# Substitutions in a nanobody against an archaeal chemotaxis protein

The target was an archaeal chemotaxis response regulator protein-glutamate methylesterase/glutamine deamidase, possibly a single domain of it.

Target sequence: MSDSKNQKERIKAIVVDDDEDSSDSICQALEIGGINVIGKGYDGEQAYQLYKTLNPDVLILDMNMPNYDGGYALEKITQDYPDAKIIVVTAYTDYKFEKAKASAIFTKPYDFEPFLDTVKKIAIGQTQTAMIK

Starting nanobody, numbered sequentially along the chain: QVQLVESGGGLVQAGDSLRLSCAASGLISSILGEGWFRQAPGREREFVASIFLGKNKTYGTDSVKGRFAISRDNAKNTMYLQMNSLKPEDTAVYYCAAIAAVSRYTYSIYWGQGTQVTVSS

This is the structural model for those sequences.
């Protein structure tokens, strides 16, 4: 049994990306940065269900996924959880979605250190601009 | 493609200090960051500290802040964990890890074999 009240828990993250290599890469980057990956999903419906069930500090969300894409997830999660912290990671600069609902946006390939720094800042509630290079 | 070798573990008394080393070899130009994890018997592996080579920015878990310090000698490709004011609850196998670029969009973590740290009261 862990005693989360007497010390700060690690930041809890969910990663949703249908590309297994990309998903594993993001998860490993988060883990070595001291962020606890508590769930993985592969489409936008899984993103919503995992968010609801696991109550993470931050969701790392890919946009281009089959059937239920990242835009679906972004809209549905922010509708039910207006304070949700969602970081978009996408290979496509022109993918259409409601960018104002994302806490930050990273284009693949992204710089490893700025990504981790931004994840930590957003997860602890610091205000962030919508676009990070 | 990256090999990591830990050293510096051992048996010490509570309150003692110990310095762990992690020497990297192989395709070291691909390394983006390094870290220490630890695993006590019957527990999940936990994050201790990490250092990222771009700006030498460090992260550390709250339970060791003020007692442990991570550093890196870039010329020797060696990472260190200075452990001060050791407690019995710091007893664990300590693993170094390195995250390296494998391709444009992918990274992989490479792990050392671990070094035992035992802190007796």
């Amino acid at each position: 049994m862990s005693d989360s009240k007497n010390q700060k828990e690690r930041i809890k993250a969910i990663v949703v990306d249908d590309d297994e290599d990309s998903s594993d890469s993001i998860c490993q980057a988060l883990e070595i940065g001291g962020i606890n990956v508590i769930g993985k999903g592969y489409d936008g419906e899984q993103a919503y269900q995992l968010y609801k069930t696991l109550n993470p500090d931050v969701l790392i969300l890919d946009m281009n996924m089959p059937n239920y894409d990242g835009g679906y997830a972004l809209e549905k999660i922010t509708q039910d959880y207006p304070d949700a912290k969602i970081i978009v990671v996408t290979a496509y600069t022109d993918y259409k979605f409601e960018k104002a609902k994302a806490s930050a946006i990273f284009t693949k390939p992204y710089d490893f250190e700025p990504f981790l720094d931004t994840v930590k800042k957003i997860a602890i509630g610091q205000t962030q601009t919508a676009m990070i290079k | 493609q990256v090999q990591l070798v830990e050293s510096g573990g051992g048996l010490v008394q509570a309150g003692d200090s110990l310095r762990l080393s992690c020497a990297a070899s192989g395709l070291i130009s691909s390394i983006l960051g390094e870290g220490w994890f630890r695993q006590a018997p019957g527990r999940e592996r936990e994050f201790v500290a990490s250092i990222f080579l771009g700006k030498n920015k460090t992260y550390g878990t709250d339970s060791v802040k003020g007692r442990f310090a991570i550093s890196r000698d870039n010329a020797k490709n060696t990472m260190y964990l200075q452990m001060n004011s050791l407690k019995p609850e710091d007893t664990a196998v300590y693993y170094c890890a390195a995250i390296a670029a494998v391709s444009r969009y992918t990274y992989s973590i490479y792990w050392g074999q671990g070094t035992q740290v035992t802190v007796s009261s």

All structures and effects on binding described here were computed, and none was measured.

## Step 1: A97M

A97M was predicted to be strongly deleterious. The binder's A97, at the base of CDR3, had only grazed target I32, and with methionine no reliable binding pose emerged. The position may have lacked room for a long side chain. The starting design remained the incumbent, the best design so far.

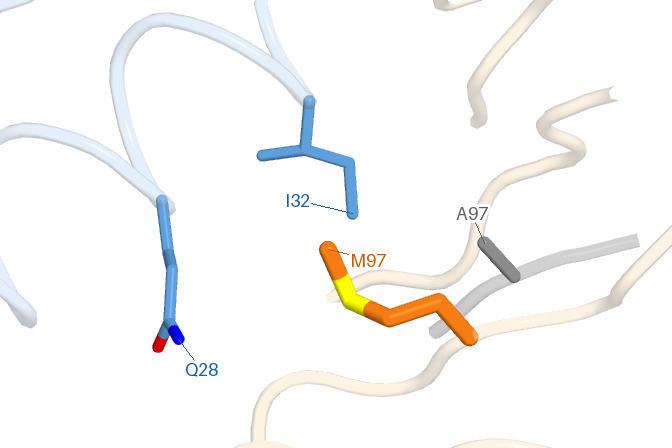
A97M is shown with target Q28 and I32, with the old side chain gray, the new one orange and target residues blue. The close-ups each come from a single predicted structure, whose polar contacts are dashed; the discussion ignores those that don't recur across predictions.

## Step 2: Y59R

In CDR2, Y59R was also predicted to be strongly deleterious. The tyrosine had rested against target K120, whereas the arginine variant could not be placed with confidence. Losing the ring and bringing a positive charge near a lysine could both have contributed.

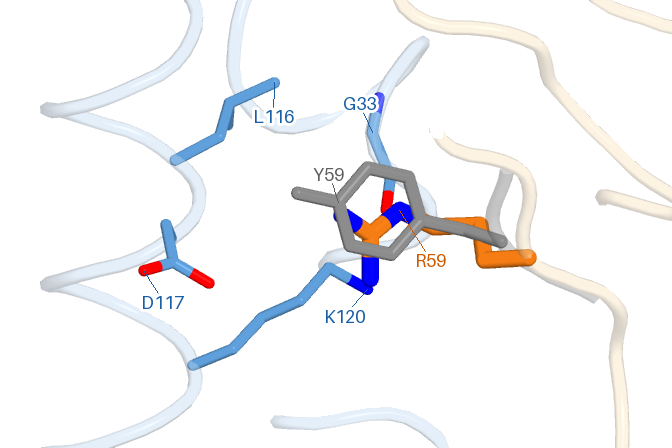
Y59R is overlaid on the earlier pose, with target G33, L116, D117 and K120.

## Step 3: T106E

The prediction for T106E was strongly deleterious. This CDR3 threonine had lain against target D21, and glutamate left the complex without a dependable pose. Repulsion between the two carboxylates was a plausible cause.

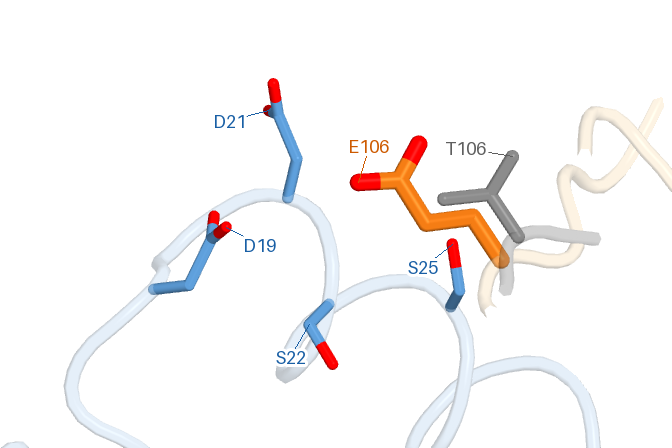
T106E is shown with target D19, D21, S22 and S25.

## Step 4: I99D

I99D was predicted to have a strongly deleterious effect. In CDR3, I99 had contacted target Q28, A29, I32 and F112, a largely nonpolar patch. No convincing complex was found with aspartate, probably because burying a charge there meant shedding water without gaining a compensating partner.

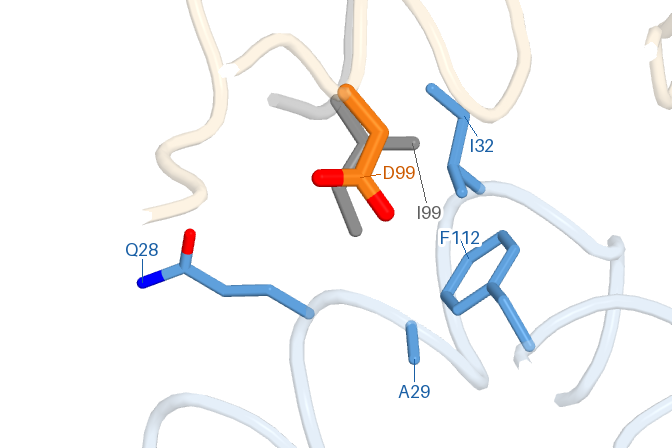
I99D is overlaid on the earlier pose, with target Q28, A29, I32 and F112.

## Step 5: A98F

A98F, too, was predicted to be strongly deleterious. The CDR3 alanine had made only marginal contact with target I32, and the variant's pose was uncertain. The ring may have crowded the base of the loop. The starting design was still the incumbent.

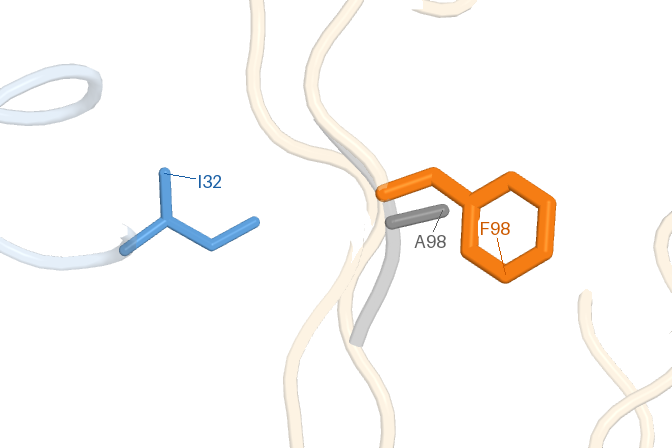
A98F is shown with target I32.

## Step 6: K57T

K57T was predicted to be strongly beneficial and became the incumbent. The CDR2 lysine had formed a salt bridge with target D117, while threonine made no persistent contact. The pose shifted: binder S50 gained packing against target I32, binder L53 against target E113, and binder T58 against target G34. Meanwhile, binder F47 left target G33 and G34, and binder F52 left target I32.

The benefit presumably came from this rearrangement. An exposed salt bridge often contributes little, since water solvates both charges well, and this one proved dispensable in the model.

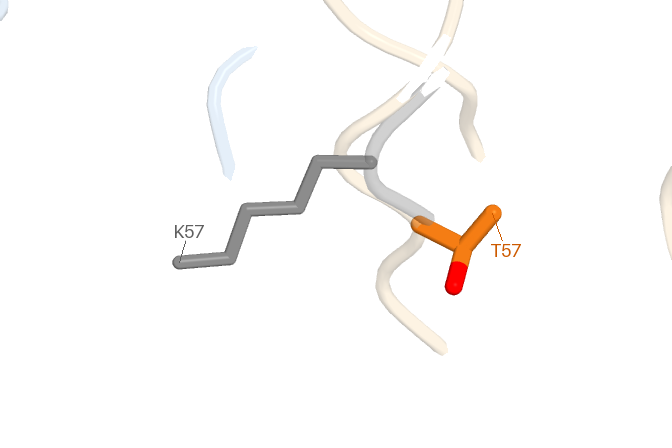
K57T is shown with the old binder overlaid on the new pose and no target residue near enough to draw.

## Step 7: I99V+Y105G+I109S

Together, I99V+Y105G+I109S were predicted to be neutral. All three shortened CDR3 side chains. V99 kept target A29 and I32 but lost F112. G105 gave up the tyrosine's packing against target P109 and Y110 while preserving a hydrogen bond to Y110 that needed only backbone atoms. S109 retained target Q28 but not A29.

Gains elsewhere, including binder F52 and A97 against target I32, may have balanced the losses. The substitutions were not carried forward.

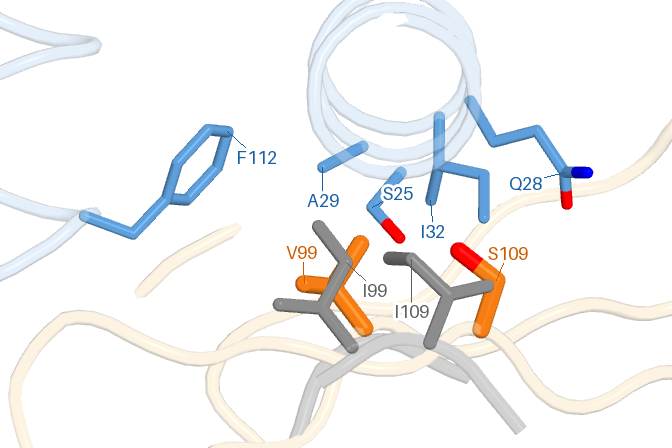
I99V and I109S are shown with target S25, Q28, A29, I32 and F112.

## Step 8: Y59Q

Y59Q was predicted to be strongly deleterious. In the incumbent, this tyrosine only brushed target R10, and glutamine instead brushed target G34. Binder L53 and T58 lost their contacts with target E113 and G34, respectively, although binder K55 gained a salt bridge to target D117. Since both arginine and glutamine had fared poorly, the ring may have helped position CDR2.

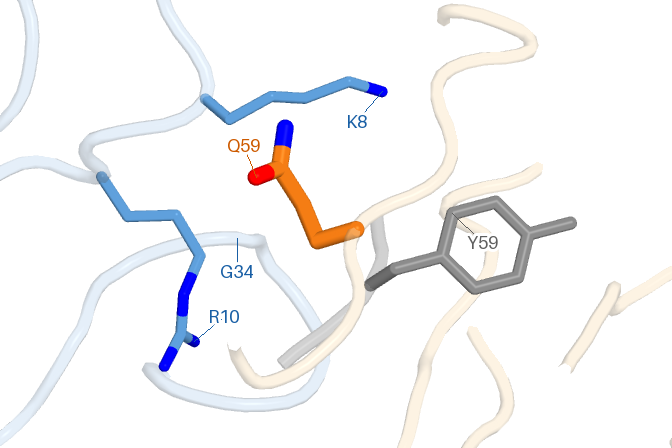
Y59Q is shown with target K8, R10 and G34.

## Step 9: G33L+G35D+L53I

The combination G33L+G35D+L53I was predicted to be strongly deleterious. The binder's two CDR1 glycines had lain at the edge of contact with target I32, and its CDR2 leucine had leaned on target E113. The variant had no trustworthy pose. Added bulk or charge near I32 could have been responsible, but the three effects could not be separated.

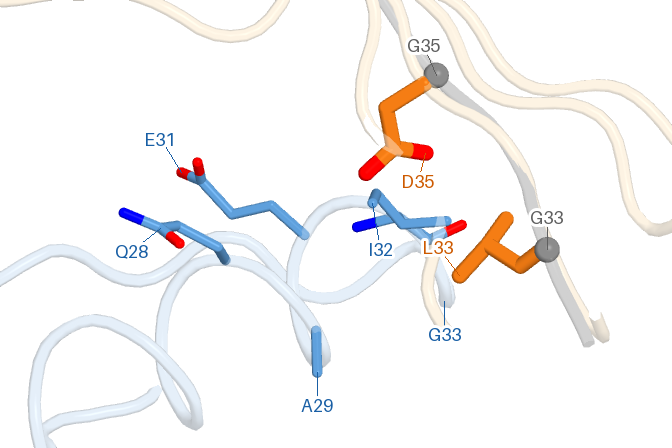
G33L and G35D are overlaid on the earlier pose, with target Q28, A29, E31, I32 and G33.

## Step 10: L53K+I99W+T106I

For L53K+I99W+T106I, the predicted effect was again strongly deleterious. Binder L53 had contacted target E113, binder I99 had covered target A29, I32 and F112, and binder T106 had skimmed target P109 and Y110. No reliable complex remained. Tryptophan may have overfilled its site, although either accompanying substitution could also have been at fault.

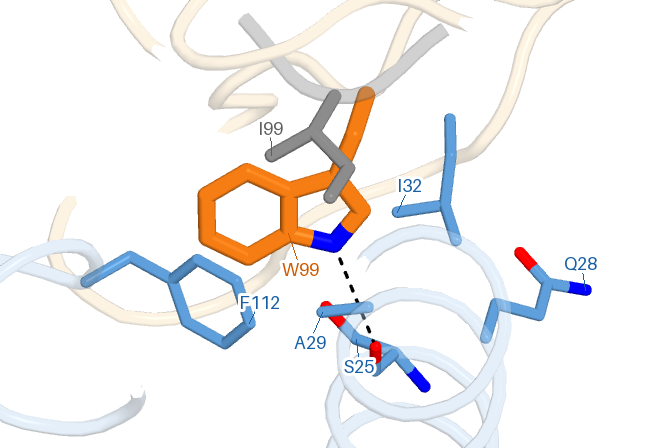
I99W is shown with target S25, Q28, A29, I32 and F112.

## Step 11: G33D+S50T+I51V

G33D+S50T+I51V was predicted to be strongly deleterious. In CDR2, S50 had both touched target I32 and hydrogen-bonded to its backbone, while I51 had no lasting target contact. Binder G33 had lain near the same isoleucine. The variant could not be positioned confidently. A charge or an extra methyl group beside I32 might have interfered, but neither was tested alone.

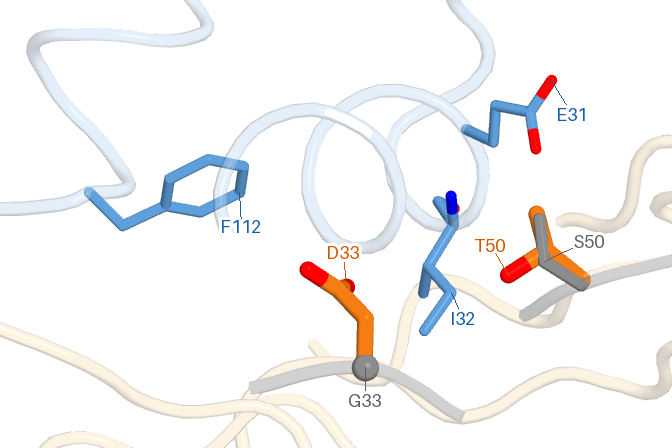
S50T and G33D are overlaid on the earlier pose, with target E31, I32 and F112.

## Step 12: I99V

On its own, I99V was predicted to be beneficial, and it joined K57T in the incumbent. Valine preserved the contacts with target A29, I32 and F112, and binder F52 regained target I32. A slightly smaller nonpolar side chain apparently let the surfaces fit more closely. Comparison with step 7 suggested that Y105G and I109S, taken together, had cancelled this benefit.

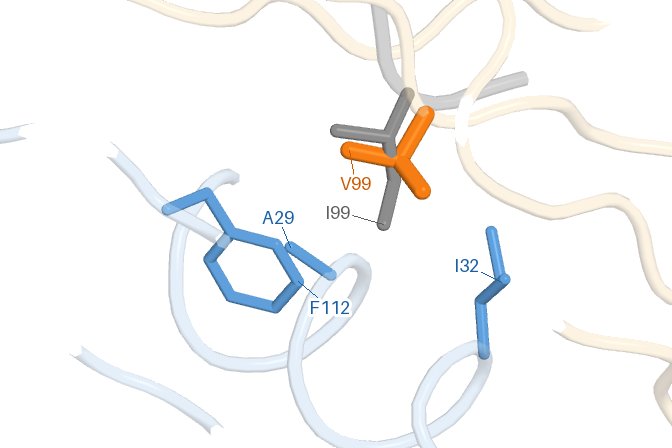
I99V is shown with target A29, I32 and F112.

## Step 13: G33L

Tested alone, G33L was predicted to be deleterious. The CDR1 leucine settled against target I32, which glycine had scarcely reached, but the pose moved. Binder S50 and F52 lost their packing against I32, and binder F47 left target E31. New contacts, including binder A97 with target I32, apparently did not compensate for those displaced.

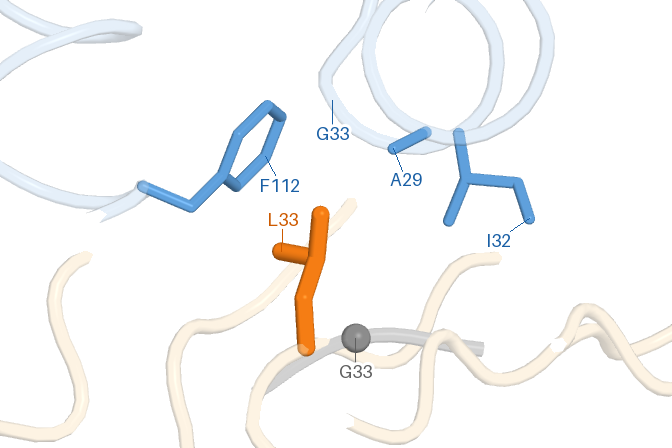
Binder G33L is shown with target A29, I32, G33 and F112.

## Step 14: T58V

T58V was predicted to be strongly deleterious. This CDR2 threonine had contacted target R10 and G34, and valine kept only G34. Exchanging a hydroxyl for a methyl group may have been unfavorable beside the charged arginine, but the small change in contacts did not explain so large an effect.

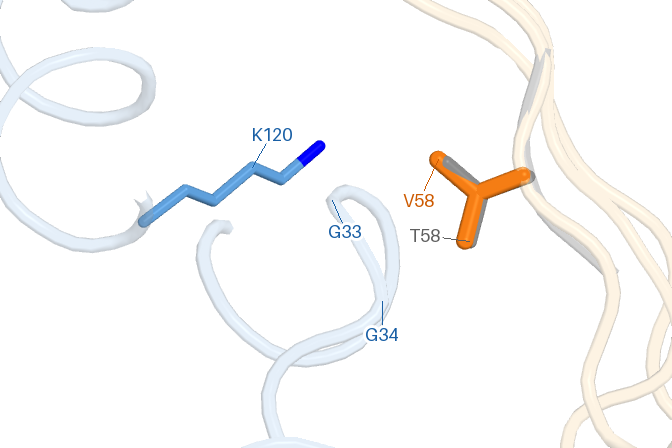
T58V is shown with the old binder overlaid on the new pose, alongside target G33, G34 and K120.

## Step 15: G33I

Isoleucine at binder position 33, G33I, was predicted to be strongly deleterious. It made only glancing contact with target I32, G33, F112 and L116. As with leucine, the pose shifted, binder S50 and F52 lost packing against target I32, and binder F47 lost target E31, although binder T58 gained a hydrogen bond to target K120. Glycine probably suited this position because it left room for neighboring residues to reach the target.

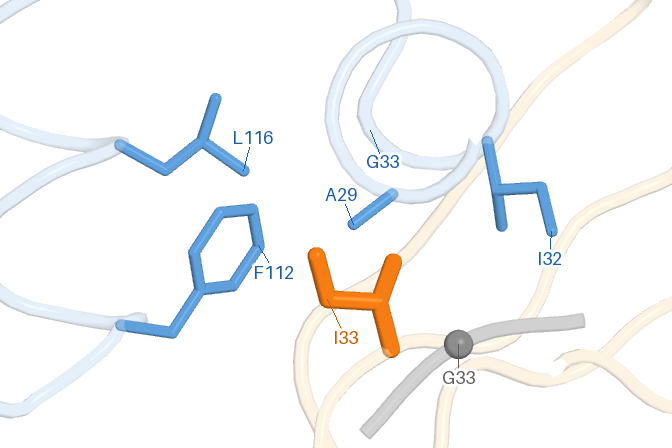
Binder G33I is shown with target A29, I32, G33, F112 and L116.

## Step 16: E34W

A deleterious effect was predicted for E34W in CDR1. Like the glutamate, tryptophan hardly reached target I32. The pose changed, costing binder F47, S50 and L53 their packing against target E31, I32 and E113, respectively. Gains included a hydrogen bond from the backbone of binder G54 to target E113. The ring seemed to disturb the fit without adding useful contact itself.

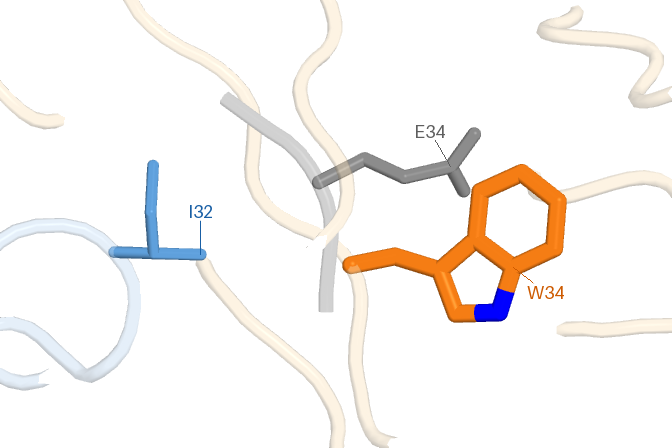
E34W is shown with target I32.

## Step 17: K55S+V102T+Y107F

K55S+V102T+Y107F was predicted to be beneficial, and all three substitutions entered the incumbent. Binder positions 55 in CDR2 and 102 in CDR3 had no persistent target contact before or after. In CDR3, F107 kept the tyrosine's contacts with target A29 and F112 and added S25 and I26. Binder L32 and F52 gained target E113 and binder F37 gained target Q28, while binder L53 and T58 lost their contacts.

Removing the hydroxyl may have let the ring sit deeper in a mostly nonpolar site, but no variant isolated Y107F, so the credit belonged to the set.

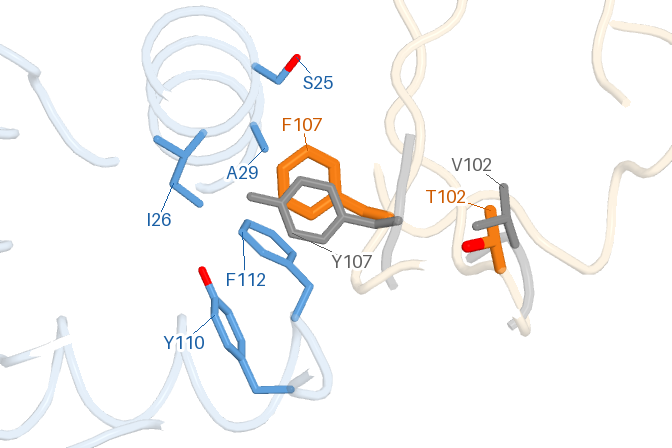
Y107F and V102T are shown with target S25, I26, A29, Y110 and F112.

## Step 18: I109A

I109A was predicted to be strongly deleterious. The CDR3 isoleucine had spanned target Q28 and A29, whereas alanine reached only Q28. The pose shifted, undoing the contacts of binder L32 with target E113 and binder F37 with target Q28, although others formed. Serine had also lost A29 in step 7, in a neutral combination, so the cost of shortening this side chain may have depended on the surrounding substitutions.

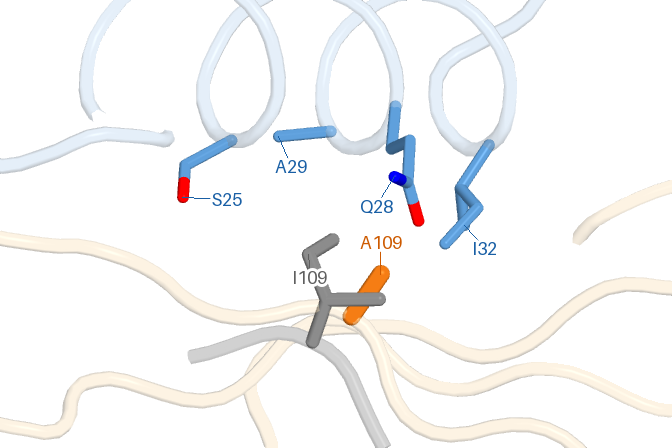
I109A is shown with target S25, Q28, A29 and I32.

## The resulting design

The best design overall was the incumbent from step 17, K55S+K57T+I99V+V102T+Y107F. It was predicted to be a large improvement over the start, with a confidently modelled interface.

Final sequence: QVQLVESGGGLVQAGDSLRLSCAASGLISSILGEGWFRQAPGREREFVASIFLGSNTTYGTDSVKGRFAISRDNAKNTMYLQMNSLKPEDTAVYYCAAVAATSRYTFSIYWGQGTQVTVSS

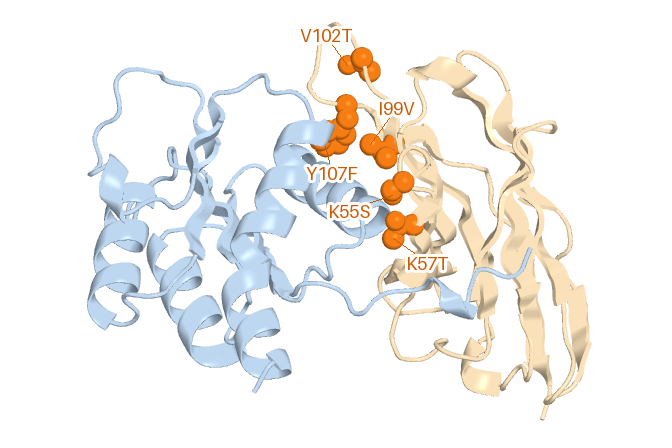
The final complex is shown with the target pale blue, the binder pale orange and the substituted side chains as orange spheres.

## What this target wants from a binder

The predictions favored closely fitted nonpolar side chains over the helical surface formed by target I26, A29, I32, F112 and L116. On the binder, this meant a compact valine at 99, phenylalanines at 52 and 107, leucine at 32, and isoleucine at 109 to span target Q28 and A29. Framework F37 and W111 also covered target Q28, and framework F47 met target R10 and E31.

Hydrogen bonds complemented this packing in the final model. The small hydroxyl-bearing binder residues S50 and T106 bonded to the target backbone at I32 and Y110, respectively, and binder Y59 bonded to target K120. Threonine was favored at 57 over a salt-bridging lysine, and at 58 over valine.

The predictions argued against added bulk at binder positions 33, 34, 97 and 98 near target I32, against acidic residues at 99 and 106, and against replacing Y59 with arginine or glutamine or I109 with alanine. Overall, they favored side chains that covered the nonpolar patch without displacing their neighbors.